User: An isoleucine juts from one helix of the site, with several binder side chains gathered around it. What is this pair of proteins?

The target is an antitoxin SocA-like Panacea domain-containing protein from Microbacteriaceae: MTTAMTAASYLLTKSLTGDMQLQKLLYYSQAWHLAWTGRPLFDDTIEAWQKGPVVRCVWIDNKRGHIQPDKDGTGLSAYETDVINAVYETYGRHGGAALSGFTHVESPWIEAREGLDANAASRRPISRKTILKCMTRKSIHGDKLTPKPPAPQRDASDAQRFTAAADRQGAKWAETFAELRLR

The starting binder is a 70-residue minibinder: MTEEQRDVFLEYVFDKAREAGDDVSAVPEPPEEIIELAEKAIYDNDLKSGAEAALAALELFLEAEEEANQ

Folding the sequences together gives this model.
Amino acid sequence: MTTAMTAASYLLTKSLTGDMQLQKLLYYSQAWHLAWTGRPLFDDTIEAWQKGPVVRCVWIDNKRGHIQPDKDGTGLSAYETDVINAVYETYGRHGGAALSGFTHVESPWIEAREGLDANAASRRPISRKTILKCMTRKSIHGDKLTPKPPAPQRDASDAQRFTAAADRQGAKWAETFAELRLR
Amino acid sequence: MTEEQRDVFLEYVFDKAREAGDDVSAVPEPPEEIIELAEKAIYDNDLKSGAEAALAALELFLEAEEEANQ
């Protein structure tokens, strides 16, 4: 796990189209890391602002020019870097206004703003559980804005264990699935 | 993989069964077979195929419960 500031330092080494794009790329980096691992990329709170999700400390420091770009991704694991890169590849071609629009029709931002007018200011936190639910549904449905997940960090004993479990499950259900096809 | 990832995935599968009109109250806890399908789907990062398989398996469990109650 890293920090939003560390992730922002790495993102700033890429071709960005403004401050709003940085915040939305941070949001989607957290969102897809949650979806792929069940764990947050960073613990920093994401707030449901009028124009979409924002990490406030990153917003303030970026406006002040206090974030140093770090192309080496110091403080990021290889997997965390791969997550940020996959998110950038999918979402980075969209400007901040378009990305803001995507977040406005997704349940995490909508639920955090429940009862607020569209133009209301808010610092309400966006729920990680709602983010996980949203991205899980997107992955199942195959939405066009679904990044390709990085290769998971697996050791050989885990791969062997899940392969053996899959073989047992396949054999266990094979008779049942064959019966279904006959119907 | 975390318990929350698995639970969110299983919630989706049961919601789909309810949307199809199934009475899932006959299966108040996910059978171990469906839990293992969910865990494999998450492990392989193939949630689409995994959800289809888990829903198909759940529907078979519900059919078996209905037949046992006749």

Reply: That is the target's Ile140, met by the binder's first and third helices. The binder's second helix reaches toward target Phe162 and Trp173. All structures and binding changes here are computed, not measured.

User: How would Y12I, in the binder's first helix, affect the interaction?

Reply: It is predicted to strengthen it, and becomes the current lead. Tyr12 lies against target Arg137, Ile140 and His141, hydrogen-bonding to the histidine. Isoleucine gives up His141 but adds Lys133 and Thr136, suggesting that a compact, branched side chain sits better along this helix.

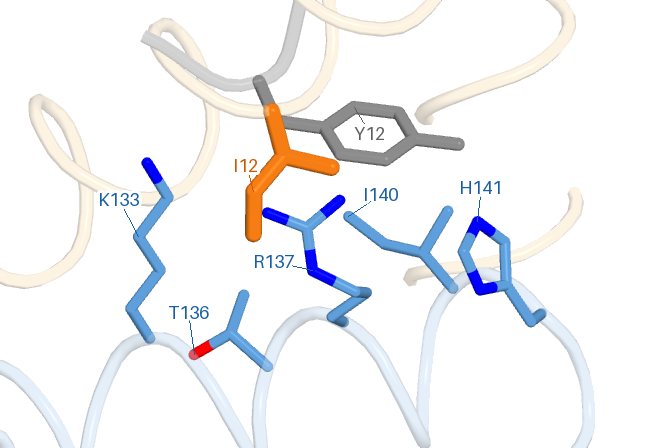
Y12I beside target Lys133, Thr136, Arg137, Ile140 and His141, with the old side chain gray, the new orange and the target's residues blue. Throughout, dashed lines are the polar contacts of just the one model drawn; some don't hold up in repeat predictions, and the text doesn't count them.

User: K48F, in the third helix, would impair recognition. True?

Reply: Not true; predicted recognition stays steady, and the current lead stands. Lys48 rests on target Ile140, while the phenylalanine rests on His141, apparently an even trade.

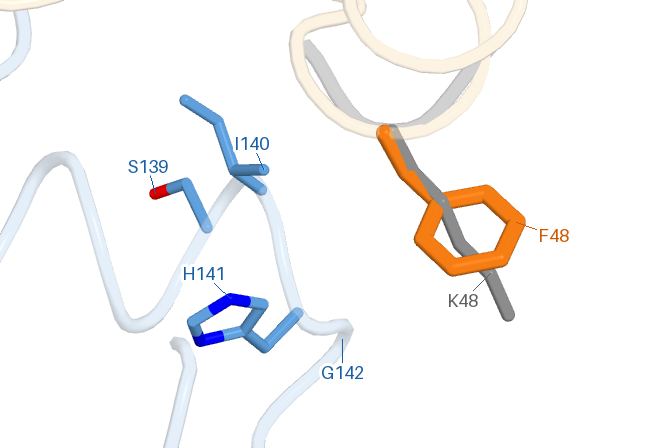
K48F near target Ser139, Ile140, His141 and Gly142.

User: Would E39L, in the second helix, bind better or worse than the current lead?

Reply: Far worse, by prediction. Glu39 touches target Phe162. Leucine might seem a natural partner for that ring, but it finds no lasting contact and the binder docks differently.

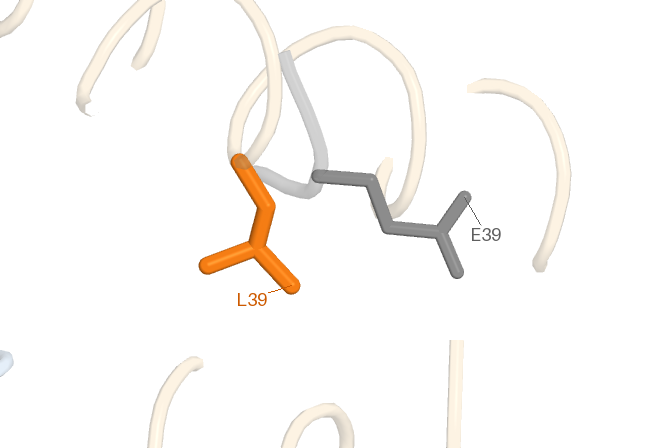
E39L, with the old binder laid onto the new pose and no target residue close enough to draw.

User: With E39D instead, would the binder hold on more firmly?

Reply: No, about as firmly in the model, so Glu39 stays. Aspartate keeps the contact with target Phe162, hinting that the acidic group matters more than its reach.

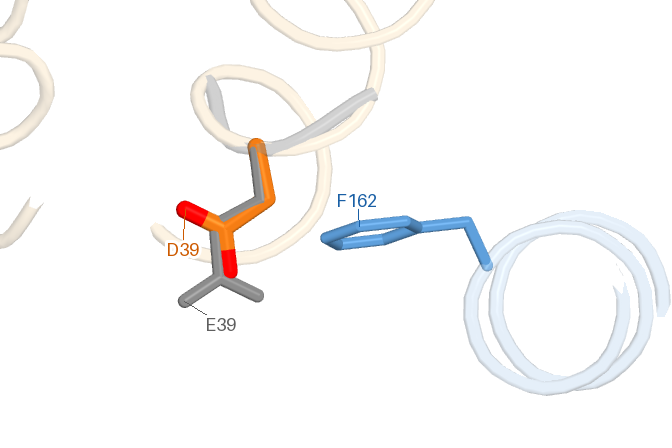
E39D beside target Phe162.

User: If we make Q5H in the first helix, do we lose affinity?

Reply: Yes, predicted affinity falls sharply. Gln5 hydrogen-bonds to the target backbone at Ala35 and Trp36 and lies against Thr37 and Gly38. Histidine bonds to Ala35 and Gly38 and also touches Leu132, while binder Thr2 loses target Gly38. A rigid ring may fit awkwardly here, though the contacts hardly explain so large a drop.

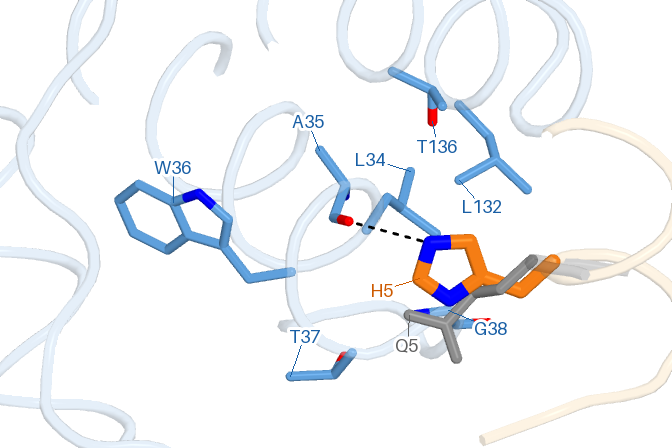
Q5H among target Leu34 to Gly38, Leu132 and Thr136.

User: What would I12Q, E33Q and N45S do together?

Reply: They are predicted to weaken binding greatly. In the current lead, Ile12 lies along the target's Ile140 helix, Glu33 touches target Trp173, and the loop residue Asn45 meets target Pro149. The variant has no reliable docking position, and no single change can be blamed.

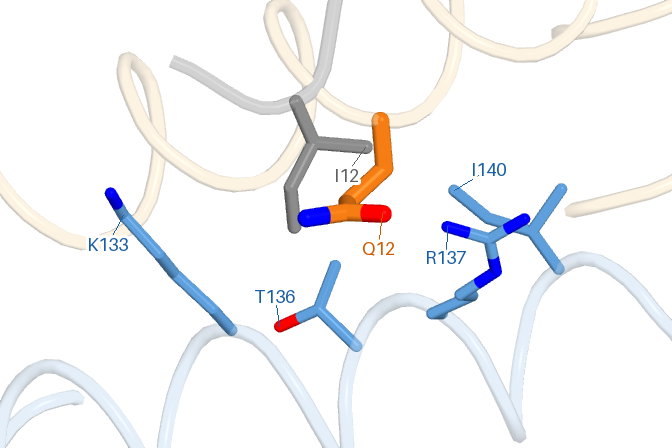
I12Q beside target Lys133, Thr136, Arg137 and Ile140.

User: I12Q with K16Y and D44W would impair recognition. True?

Reply: True, predicted recognition suffers badly. Beforehand, Ile12 and Lys16 both touch target Ile140, and Asp44 grazes target Arg154. Afterward, the model cannot place the binder with confidence. I12Q is shared with the previous step, which casts suspicion on a polar residue there without isolating it.

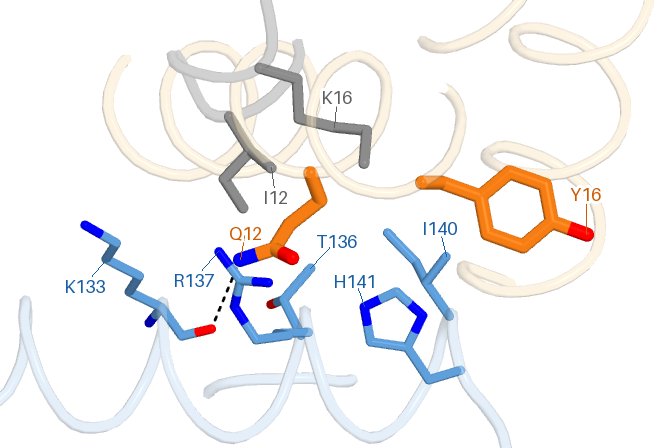
I12Q and K16Y near target Lys133, Thr136, Arg137, Ile140 and His141.

User: Would E32Q, in the second helix, bind better or worse?

Reply: Neither; it is predicted to be about the same, and is not kept. Neither side chain has a persistent target contact in this step, so removing the charge probably matters little.

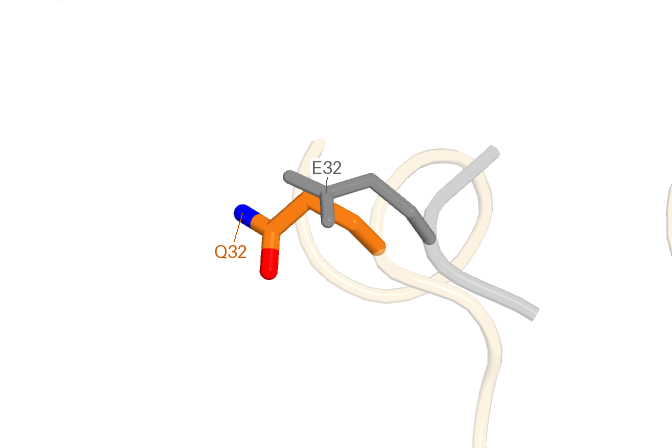
E32Q, with no target residue close enough to draw.

User: Would F9Q, in the first helix, give a firmer hold?

Reply: No, a far looser one is expected. Phe9 presses against target Ile140, and with glutamine no dependable pose emerges. A polar amide is probably a poor replacement for that hydrophobic cover.

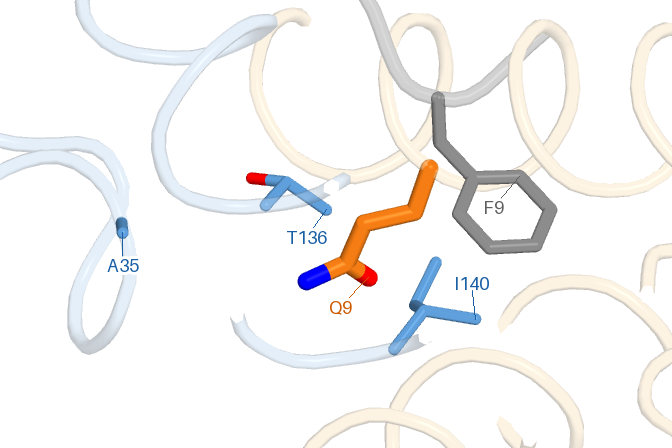
F9Q near target Ala35, Thr136 and Ile140.

User: If we make E39Y, do we lose affinity?

Reply: Yes, a great deal in the prediction. Glu39's contact with target Phe162 gives way to a hydrogen bond from tyrosine to the target's Ala35 backbone. The binder shifts, and its second helix loses contacts with target Gln169 and Trp173. Taken with leucine and aspartate, this suggests that an acid here helps preserve the docking arrangement.

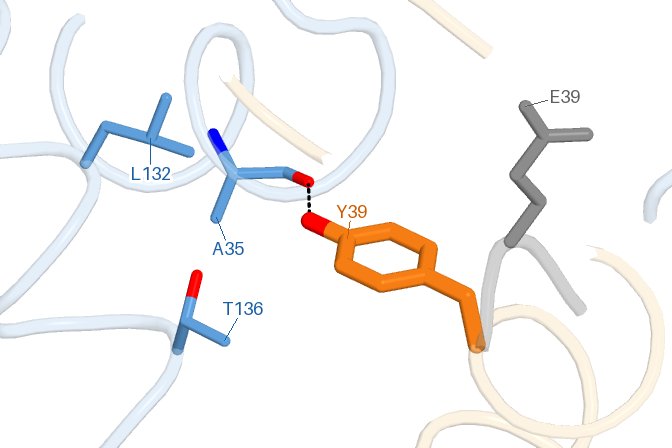
E39Y near target Ala35, Leu132 and Thr136, with the old binder laid onto the new pose.

User: How would K16I, in the first helix, alter the interaction?

Reply: It should strengthen it, according to the model, and it joins Y12I in the current lead. Lys16 touches target Ile140, whereas isoleucine settles against His141. Binder Glu36 and Glu39 also gain salt bridges to target Arg168 and Arg161. Shedding a positive charge near a basic stretch of the target may help.

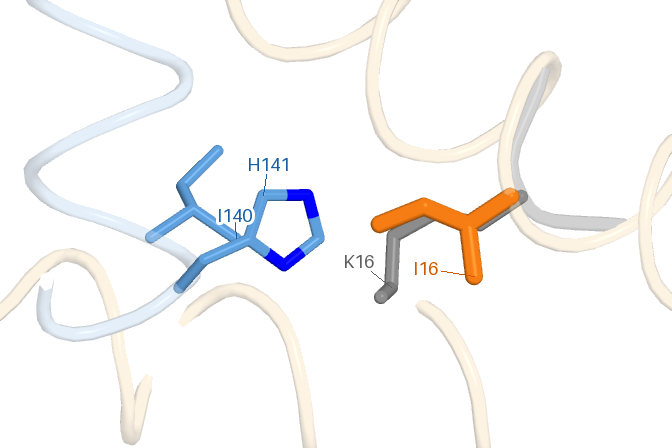
K16I beside target Ile140 and His141.

User: Q5M, E33M and E36I together would impair recognition. True?

Reply: Not true; predicted recognition improves, and all three enter the current lead. Met5 gives up glutamine's backbone hydrogen bonds but lies against target Trp36, Thr37 and Gly38. Met33 contacts target Trp173 and Phe177, where glutamate met Lys172 and Trp173. Ile36 trades polar links to target Arg168 and Gln169 for contact with Ala165. Hydrophobic packing plausibly outweighs the lost bonds, but the credit belongs to the group.

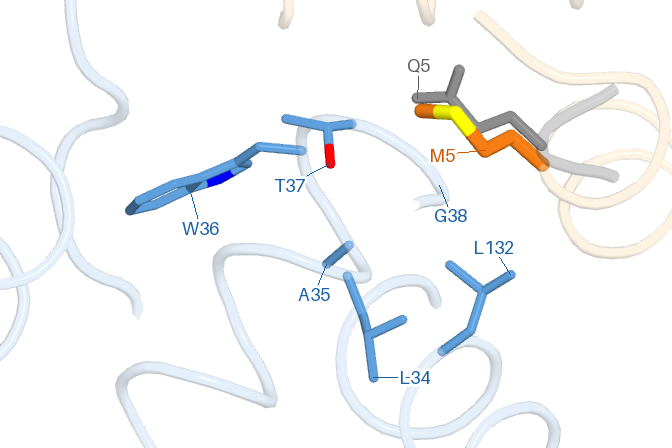
Q5M among target Leu34 to Gly38 and Leu132.

User: Would Y43W, in the second helix, bind better or worse than the current lead?

Reply: About the same, by prediction, so Tyr43 stays. Tyrosine lies against target Arg154, Asp158 and Phe162. Tryptophan swaps Phe162 for Ala159 and adds a backbone hydrogen bond to Arg154. Either aromatic ring seems to serve.

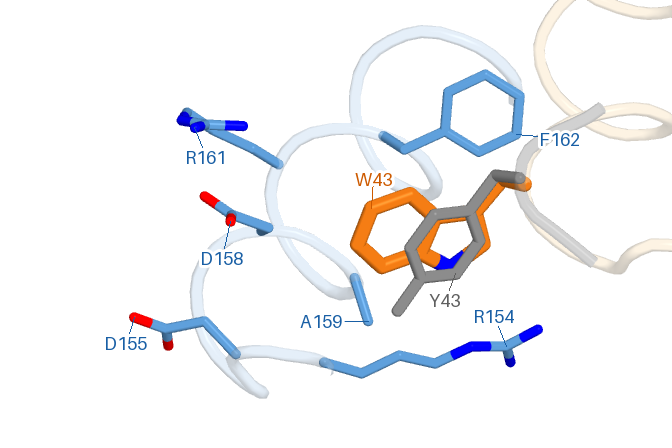
Y43W among target Arg154, Asp155, Asp158, Ala159, Arg161 and Phe162.

User: With F9L, M33L and Y43E, would the binder hold on more firmly?

Reply: No, much less firmly in the model. Phe9 covers target Ile140, Met33 meets target Trp173 and Phe177, and Tyr43 rests by target Asp158. The variant yields no trustworthy pose. Lost aromatic surface or an acid beside Asp158 could be responsible, but the changes cannot be separated.

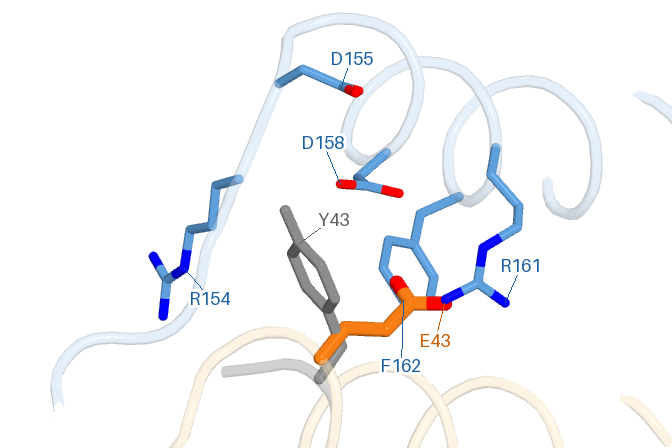
Y43E near target Arg154, Asp155, Asp158, Arg161 and Phe162, with the variant laid onto the earlier design's pose.

User: If we make I12F, do we lose affinity?

Reply: Yes, predicted affinity drops steeply. Ile12 nestles among target Lys133, Thr136, Arg137 and Ile140, while phenylalanine leaves the binder's placement uncertain. It may bring the original tyrosine's bulk without the hydroxyl that could bond to target His141.

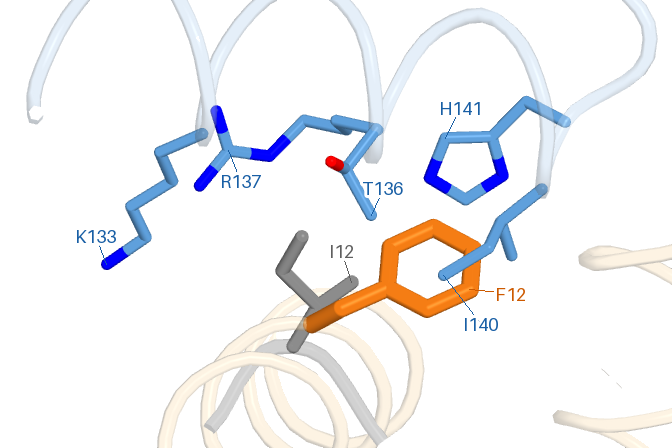
I12F near target Lys133, Thr136, Arg137, Ile140 and His141, with the variant laid onto the earlier design's pose.

User: Which design comes out best overall?

Reply: The one carrying Q5M, Y12I, K16I, E33M and E36I. It is predicted to bind far better than the start, with a confidently modelled interface.

Its sequence is: MTEEMRDVFLEIVFDIAREAGDDVSAVPEPPEMIIILAEKAIYDNDLKSGAEAALAALELFLEAEEEANQ

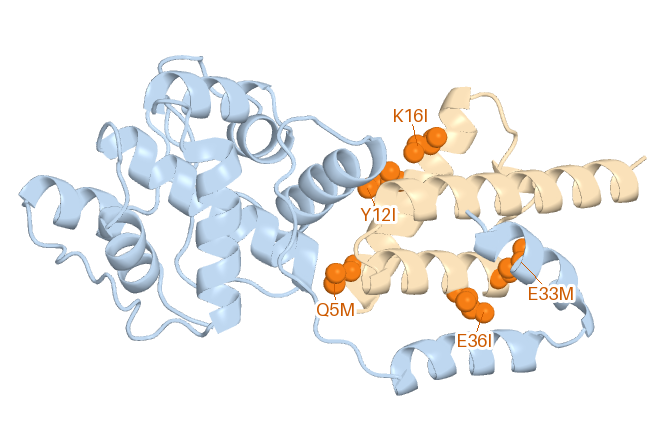
The whole final complex, with the target pale blue, the binder pale orange and side chains that differ from the start as orange spheres.

User: So what does this target want from a binder?

Reply: The predictions favor hydrophobic cover along the target's Ile140 helix: phenylalanine at binder position 9 and isoleucine at 12 and 16, accompanied by Val8, Leu47 and Ala51. Binder Glu11 and Asp15 pair with target Lys133 alongside.

As a set, they also favor Met5 against the target's Trp36 to Gly38, Met33 against its Trp173 and Phe177, and Ile36 against its Ala165. Binder position 43 suits an aromatic ring near target Arg154, and 39 suits an acid, even though Glu39 has no lasting target contact in the final model.

The predictions argue against histidine at binder position 5, glutamine at 9, phenylalanine and possibly glutamine at 12, and leucine or tyrosine at 39.